The binder covers a patch of β-strands and neighboring loops, where acidic side chains sit among hydrophobic ones, on an unannotated protein from an unclassified Lentimonas. The target sequence may be just one domain of that protein, and the binder is an antibody Fv.

Target: MISRGDMERRIDLSAAMTASLSFDWKAASLEGSDVFYVEIDDDGGGSNLQTIDAADINSAWARETIDLSGFAFGADMKIRFNGEMSGNGDFVYLDNIVIE

Starting design: VH: QVQLQQSGPELVRPGASVKMSCKASGYTLTDNVMHWVKQRPGQALEWIGMINPENGEATLNQKFRGKATLNVDKSSNTAYMQLSSLTSEDSAVYYCARNGLGRSYWGQGTTLTVSS VL: DIQMTQSPASLSASVGETVTITCRASENIRNSLTWYQQKQGKSPQLLVYNAFNLQEGVPSRFSGSGSGTQFSLKINSLQPEDFGGYFCQHKHSGKLTFGGGTKLEVK

Computed backbone of the complex, before any changes:
Amino acid sequence: MISRGDMERRIDLSAAMTASLSFDWKAASLEGSDVFYVEIDDDGGGSNLQTIDAADINSAWARETIDLSGFAFGADMKIRFNGEMSGNGDFVYLDNIVIE
Amino acid sequence: QVQLQQSGPELVRPGASVKMSCKASGYTLTDNVMHWVKQRPGQALEWIGMINPENGEATLNQKFRGKATLNVDKSSNTAYMQLSSLTSEDSAVYYCARNGLGRSYWGQGTTLTVSS
Amino acid sequence: DIQMTQSPASLSASVGETVTITCRASENIRNSLTWYQQKQGKSPQLLVYNAFNLQEGVPSRFSGSGSGTQFSLKINSLQPEDFGGYFCQHKHSGKLTFGGGTKLEVK
Repeated sequence: MISRGDMERRIDLSAAMTASLSFDWKAASLEGSDVFYVEIDDDGGGSNLQTIDAADINSAWARETIDLSGFAFGADMKIRFNGEMSGNGDFVYLDNIVIE
Repeated sequence: QVQLQQSGPELVRPGASVKMSCKASGYTLTDNVMHWVKQRPGQALEWIGMINPENGEATLNQKFRGKATLNVDKSSNTAYMQLSSLTSEDSAVYYCARNGLGRSYWGQGTTLTVSS
Repeated sequence: DIQMTQSPASLSASVGETVTITCRASENIRNSLTWYQQKQGKSPQLLVYNAFNLQEGVPSRFSGSGSGTQFSLKINSLQPEDFGGYFCQHKHSGKLTFGGGTKLEVK
């Protein structure tokens, strides 16, 4: 559950040839300029993977899978979930976050 | 599989109103926002607006305020758009589209011809 | 309001050629840009989302690139079925914004 601020998870992909990020998500009551980003930082700066905003209302859990193979894999990579929301109520819920 | 089935072609006179439908299958309509889009022959797509099917709240492109009205019927899993005070400029193909994470599933389109 | 400027408006090419179509956003949209193919009389078909992710079932000769304000769709080794319309889309605060489109015609 994220409404404002970020959450990071450090990962070591230095031995991987391919990788994907999967997560369950649900959004409710997103409005106006509320926005939620999924980002990857490969030690050279962050890149955006996915944007969720008011056009992405989802009252049921859905699963998103993002192919990471376009990024240079290293030992100190980060996956970041970053919310720029009003902070009132829960706008984006995350569960079952898997990197494989 | 997600599918959006739109109502058939319409031929109407100027000044009339028309109501077209977009029936969702393979998902529950209230799971996502529904968009409506206009495309005149040989022209770019124009966003008409969107409706939040959970609460029925619509957001319209300013250009379409007073022209388009968006509704949903949860029991039939169907979205509707009504166009009023029709003119020849309203002759176009109209699409419904479900947007999810920058990926849209599009209906097949409804052709509207406004002819005197 | 974010504006999407797509170029070229039309493009002639032969089978086997490589072509590039561009979209420019009026402000930073990160990678929130989607490419569609639209054949005459048909609904749009998704090619690339999030600027670089190829939709399942789309041939690998299609690729997307860019971030921020400059984006490109590249088609390597054009096939006869690739001729038709192409457009980009951005989503912002619920609003959909479309590029003006590119008509790709056989030379």

Structures and binding effects here are computed estimates, untested by experiment. Numbering runs sequentially along each chain. Binder residues are labelled VH or VL, and all others belong to the target. Each step mutates the best design so far, and mutations carry forward only if they improve on it.

## Step 1: VH 103 and VL 31

Q: Is predicted binding worse or better with lysine in place of VH Arg103 and histidine in place of VL Asn31?

A: Much worse. VH Arg103 forms a salt bridge with Glu64, while VL Asn31 hydrogen-bonds to both the backbone and side chain of Asn48. The variant has no reliable docking position. A shorter lysine or a bulkier histidine could upset those pairings.

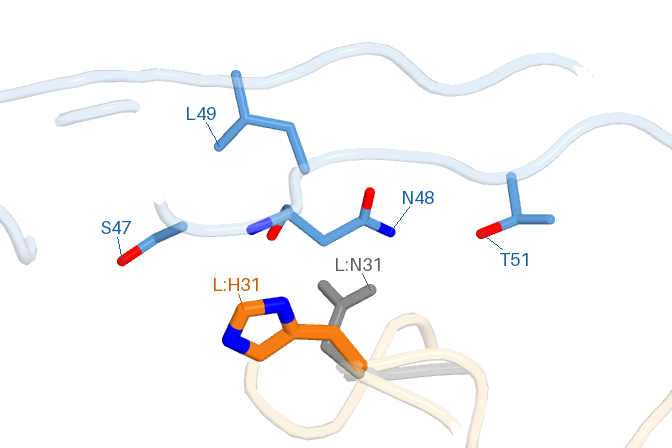
Histidine in place of VL Asn31 near Asn48 and Leu49, overlaid on the earlier pose, with the old side chain gray, the new one orange and target residues blue. These views use one predicted model apiece and draw its polar contacts as dashes; the description keeps to bonds found in a majority of the models.

## Step 2: VH 33 and VL 94

Q: Do isoleucine in place of VH Val33 and tryptophan in place of VL Gly94 enhance modeled binding?

A: No, they reduce it sharply. VH Val33 rests against Ala55 and Ile57, and VL Gly94 skims Asp53 through Ala55. Both replacements add bulk beside the same loop, so crowding may explain why no convincing complex emerges.

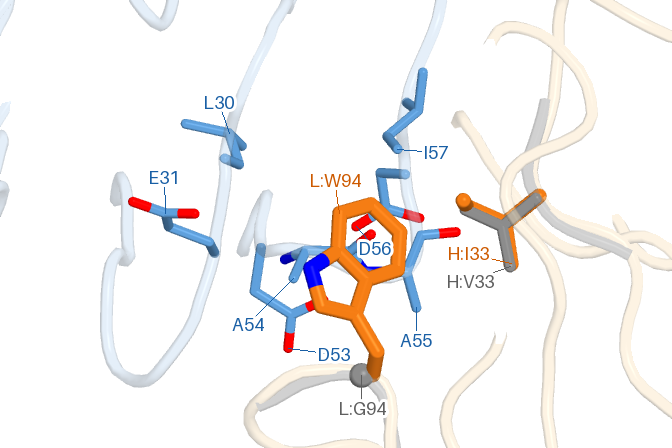
VH Ile33 and VL Trp94, overlaid on the earlier pose beside Asp53 through Ile57.

## Step 3: VL 31 and VL 91

Q: I only have budget for predicted improvements. Does histidine in place of VL Asn31, with glycine in place of VL Lys91, qualify?

A: It doesn't; predicted binding falls steeply. VL Lys91 bridges Asp53 and Asp56 and hydrogen-bonds to the Thr51 backbone. Glycine has no side chain for that work, and the Asn48 bonds are again at risk. The variant's placement is uncertain.

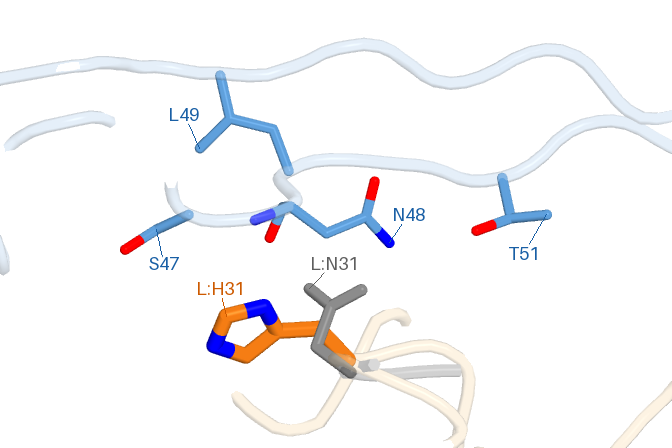
Histidine in place of VL Asn31, near Asn48 and Leu49.

## Step 4: VL 32 and VL 55

Q: Is modeled binding worse or better with valine in place of VL Ser32 and arginine in place of VL Gln55?

A: Much better, and both carry forward. Serine only brushes Thr51, whereas valine packs against it, as VL Lys91 now does too. Valine's branched, nonpolar side chain plausibly suits threonine's methyl group. VL 55 makes no lasting contact before or after, but arginine could complement this acidic target from a distance, so the credit can't be divided.

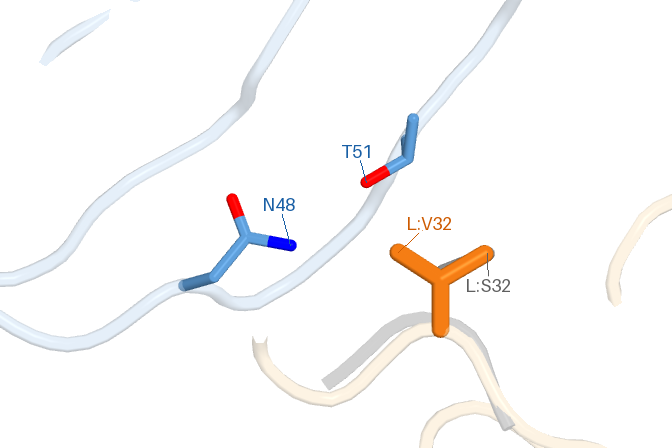
Valine in place of VL Ser32, with Asn48 and Thr51.

## Step 5: VH 32 and VL 32

Q: Do tyrosine in place of VH Asn32 and serine in place of VL Val32 enhance predicted binding?

A: No, they greatly reduce it. Tyrosine packs against Asn58, which asparagine only grazes, but serine gives up the snug contact with Thr51. That fits a useful role for valine, though tyrosine may carry its own cost.

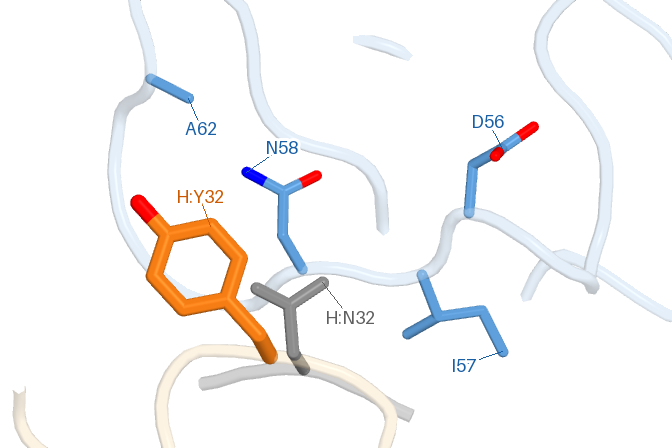
Tyrosine in place of VH Asn32, near Ile57 and Asn58.

## Step 6: VH 103 and VL 93

Q: Does lysine in place of VH Arg103, with proline in place of VL Ser93, earn a share of my budget?

A: It doesn't; computed binding drops sharply. In the best design so far, VH Arg103 merely grazes Ala62 and Arg63, and lysine grazes only Arg63. Proline packs against Ser33 and Asp53, but the backbone hydrogen bonds from VL 93 and VL 94 to Asp53 vanish. Proline lacks a backbone NH and restricts loop shape, which may explain the loss.

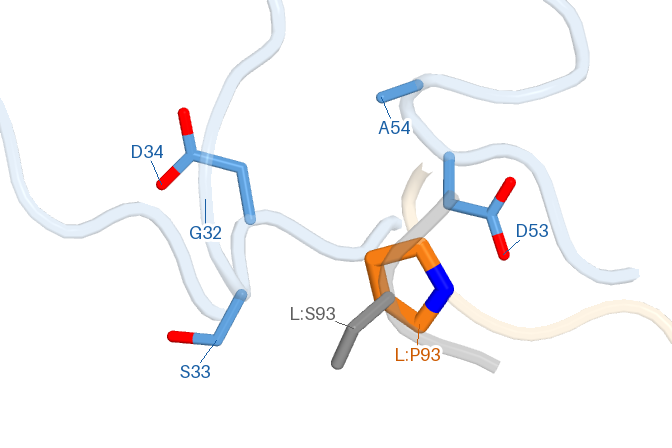
Proline in place of VL Ser93, near Ser33 and Asp53.

## Step 7: VH 99 and VL 94

Q: Is predicted binding worse or better with serine in place of VH Asn99 and threonine in place of VL Gly94?

A: Worse. The shorter serine loses asparagine's hydrogen bond to the Ala55 backbone, and threonine loses glycine's backbone bond to Asp53. Gains elsewhere, including a salt bridge from VL Lys91 to Asp53, apparently fail to compensate.

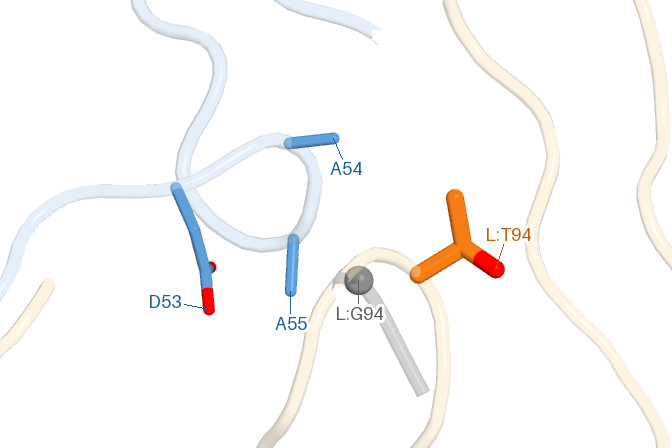
Threonine in place of VL Gly94, beside Asp53, Ala54 and Ala55.

## Step 8: VL 53 and VL 91

Q: Does tyrosine in place of both VL Asn53 and VL Lys91 enhance modeled binding?

A: No, it reduces it severely, leaving no trustworthy pose. VL Asn53 has only glancing contacts, while VL Lys91 packs against Thr51 and pairs with Asp56. A neutral ring can't form that salt bridge, making the lost lysine the likelier cause.

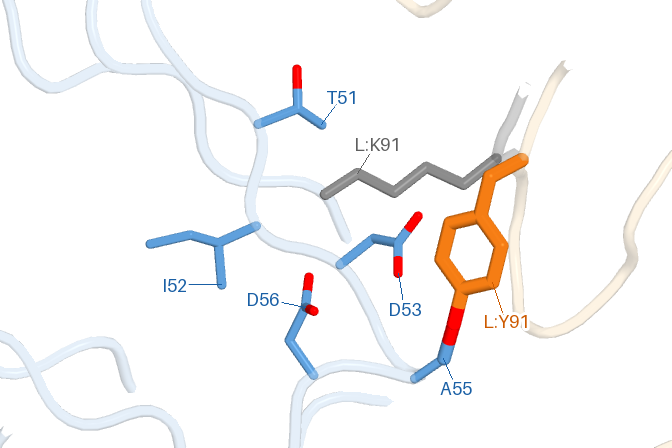
Tyrosine in place of VL Lys91, near Thr51, Asp53 and Asp56.

## Step 9: VL 53 and VL 96

Q: On my improvements-only budget, does arginine in place of VL Asn53, with valine in place of VL Leu96, qualify?

A: It doesn't; predicted binding goes far down. Yet arginine replaces faint contacts with a salt bridge to Glu64, a hydrogen bond to the Leu49 backbone and packing against Ile66. Valine, like leucine, just skims Ala55. VL Arg30 loses its hydrogen bond to Asn48, but the contacts don't explain so large a decline.

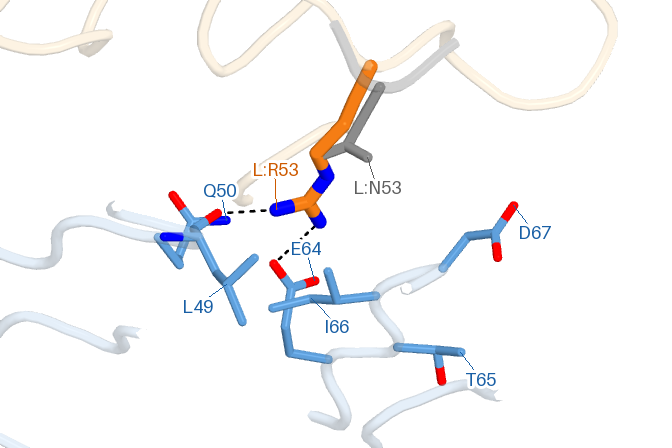
Arginine in place of VL Asn53, with Leu49, Glu64 and Ile66.

## Step 10: VH 99 and VL 30

Q: Is computed binding worse or better with serine in place of VH Asn99 and tyrosine in place of VL Arg30?

A: Far worse. VL Arg30 lies against Tyr37, forms a salt bridge with Glu39 and hydrogen-bonds to Asn48. Tyrosine keeps none of this, probably lacking the charge and flexible reach. Serine again drops the Ala55 bond.

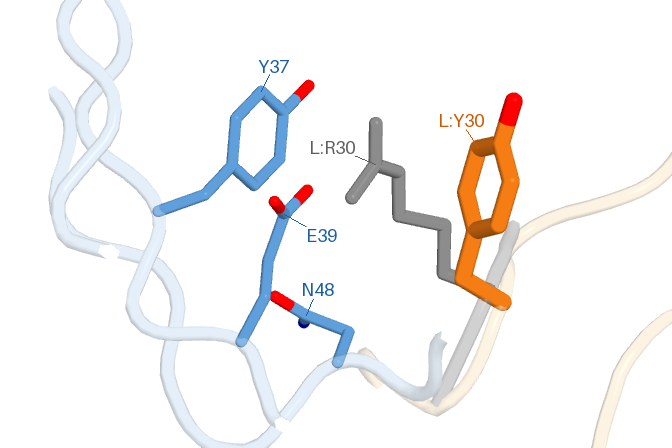
Tyrosine in place of VL Arg30, near Tyr37, Glu39 and Asn48.

## Step 11: VH 31 and VH 52

Q: Do asparagine in place of VH Asp31 and aspartate in place of VH Asn52 enhance predicted binding?

A: No, they reduce it. VH 31 keeps its backbone bond to Ser59 and its packing against Ala60, and VH 52 still grazes Ile57. However, VH Thr30 loses its backbone bond to Ser59. Relocating the negative charge may subtly shift this edge of the interface.

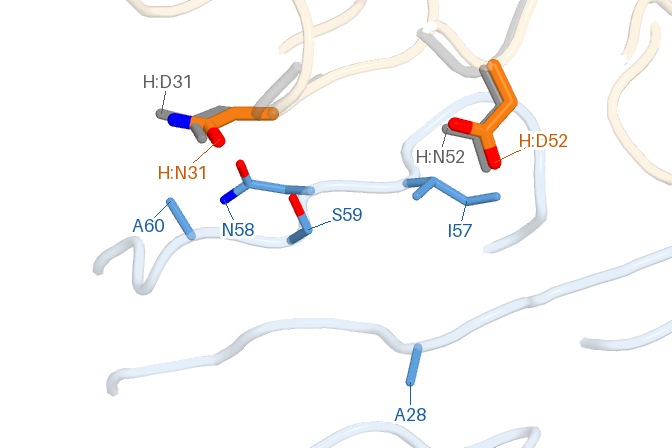
VH Asn31 and VH Asp52, near Ile57, Ser59 and Ala60.

## Step 12: VH 102 and VL 31

Q: Is alanine in place of VH Gly102, with phenylalanine in place of VL Asn31, worth my budget?

A: It isn't; modeled binding falls steeply, and the docking is unresolved. Phenylalanine's ring can't reproduce asparagine's hydrogen bonds to Asn48. VH Gly102 has no stable target contact, though alanine could strain its loop.

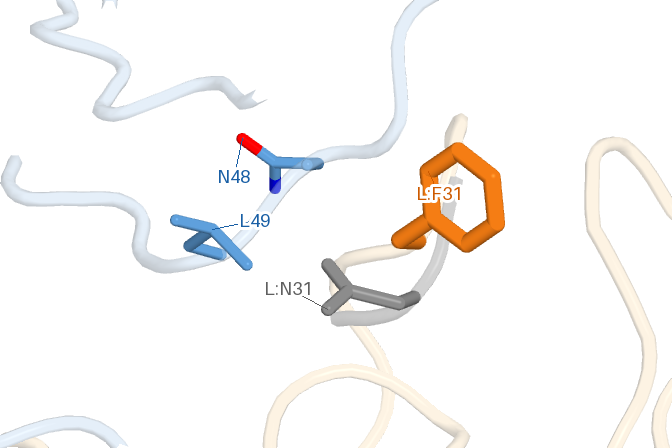
Phenylalanine in place of VL Asn31, near Asn48 and Leu49.

## Step 13: VL 91 and VL 94

Q: Is predicted binding worse or better with arginine in place of VL Lys91 and serine in place of VL Gly94?

A: Much worse, with no dependable pose. Arginine keeps the charge, but its broad tip may not fit lysine's spot between Thr51 and Asp56. Alternatively, serine may disturb the backbone shape that lets glycine bond to Asp53.

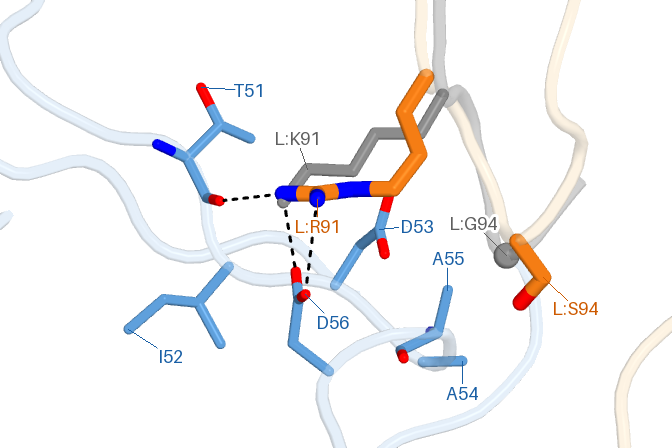
VL Arg91 and VL Ser94, beside Thr51 through Asp56.

## Step 14: VH 52 and VH 101

Q: Do serine in place of VH Asn52 and lysine in place of VH Leu101 enhance computed binding?

A: No, they reduce it drastically, and the complex is poorly defined. VH Asn52 only brushes Ala28 and Ile57, but VH Leu101 nestles against Trp25, Gln50, Ile52 and Asp56. Burying a charge in that partly hydrophobic site is probably costly, despite the nearby acids.

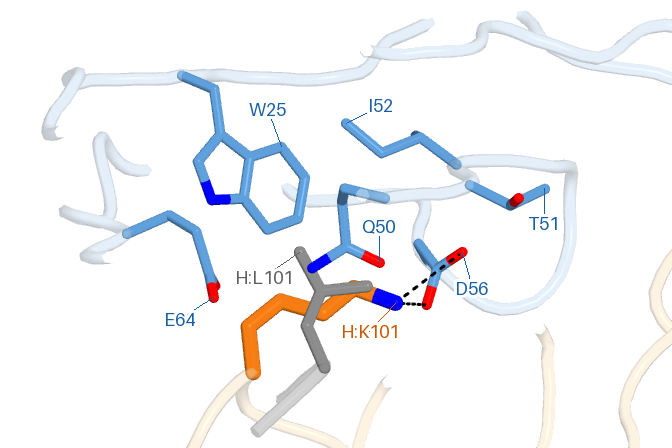
Lysine in place of VH Leu101, near Trp25, Gln50, Ile52 and Asp56.

## Step 15: VH 99 and VL 94

Q: Does tyrosine in place of VH Asn99, with leucine in place of VL Gly94, qualify for my budget?

A: It doesn't; predicted binding plunges. The original residues hydrogen-bond to Ala55 and Asp53, respectively. The variant can't be placed reliably, perhaps because larger side chains push that loop away.

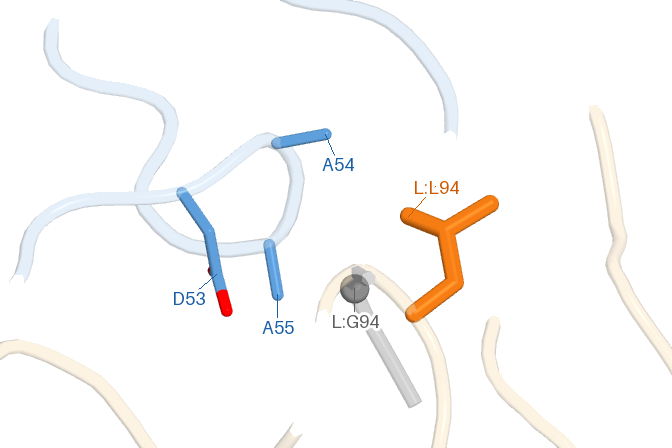
Leucine in place of VL Gly94, beside Asp53, Ala54 and Ala55.

## Step 16: VL 30 and VL 94

Q: Is modeled binding worse or better with methionine in place of VL Arg30 and lysine in place of VL Gly94?

A: Far worse, with no settled pose. Methionine is long but lacks arginine's charge for Glu39. Lysine might seem suited to Asp53, but glycine's bond there uses its backbone, which a side chain could displace.

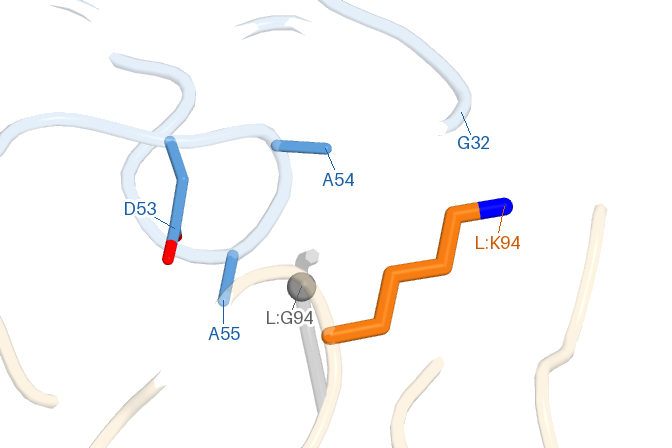
Lysine in place of VL Gly94, near Gly32 and Asp53.

## Step 17: VH 100 and VL 96

Q: Do isoleucine in place of VH Gly100 and phenylalanine in place of VL Leu96 enhance predicted binding?

A: Yes, and both are kept. Isoleucine grazes Asp56, where glycine has no steady contact, and phenylalanine skims Ala55 as leucine does. The gains appear nearby: the VH Leu101 backbone bonds to Asp56, VH Arg103 pairs with Glu64, and VL Lys91 pairs with Asp53. Some packing against Gln50, Thr51 and Phe71 is lost. Either larger side chain may help by bracing the binder's loops.

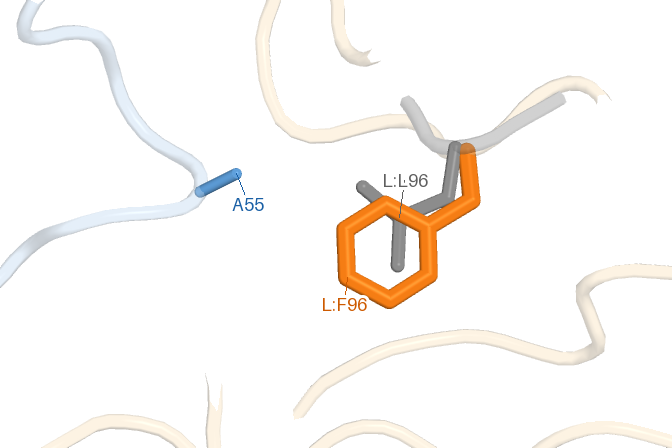
Phenylalanine in place of VL Leu96, beside Ala55.

## What this target wants

The best design overall carries VH Ile100, VL Val32, VL Arg55 and VL Phe96. It has a confidently modeled interface and is predicted to bind far better than the start.

Final design: VH: QVQLQQSGPELVRPGASVKMSCKASGYTLTDNVMHWVKQRPGQALEWIGMINPENGEATLNQKFRGKATLNVDKSSNTAYMQLSSLTSEDSAVYYCARNILGRSYWGQGTTLTVSS VL: DIQMTQSPASLSASVGETVTITCRASENIRNVLTWYQQKQGKSPQLLVYNAFNLREGVPSRFSGSGSGTQFSLKINSLQPEDFGGYFCQHKHSGKFTFGGGTKLEVK

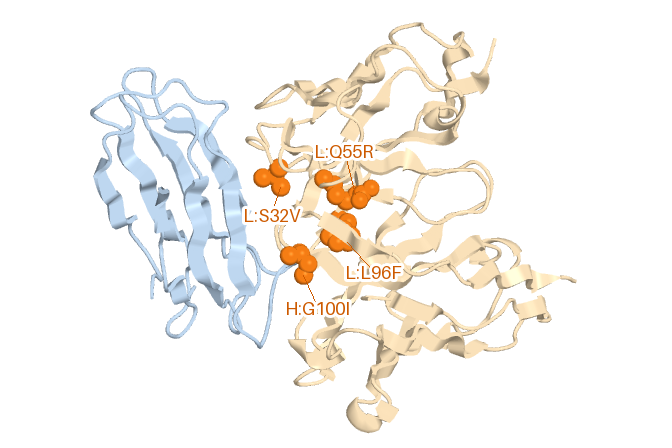
The final complex, with the target pale blue, the binder pale orange and the mutated side chains as orange spheres.

Every mutation comes paired with another, so individual preferences remain inferences. The predictions favor positive charges at specific spots: VL Lys91 for Asp53 and Asp56, VL Arg30 for Glu39, and VH Arg103 for Glu64. They favor nonpolar packing from VH Leu101 against Trp25 and Ile52, and from VL Val32 against Thr51. Asparagines supply hydrogen bonds, at VL 31 to Asn48 and at VH 99 to Ala55 and Asp56, while the backbone of VH 30, 31 and 33 holds Ser59 and Ile57.

Extra hydrophobic bulk looks welcome at VH 100 and VL 96 together. The predictions argue against any tested side chain at VL Gly94, proline at VL 93, rings at VL 31, lysine at VH 101, and replacing VL Arg30 or VL Lys91. They also warn against trusting a new contact alone, since the bonds around it may be lost.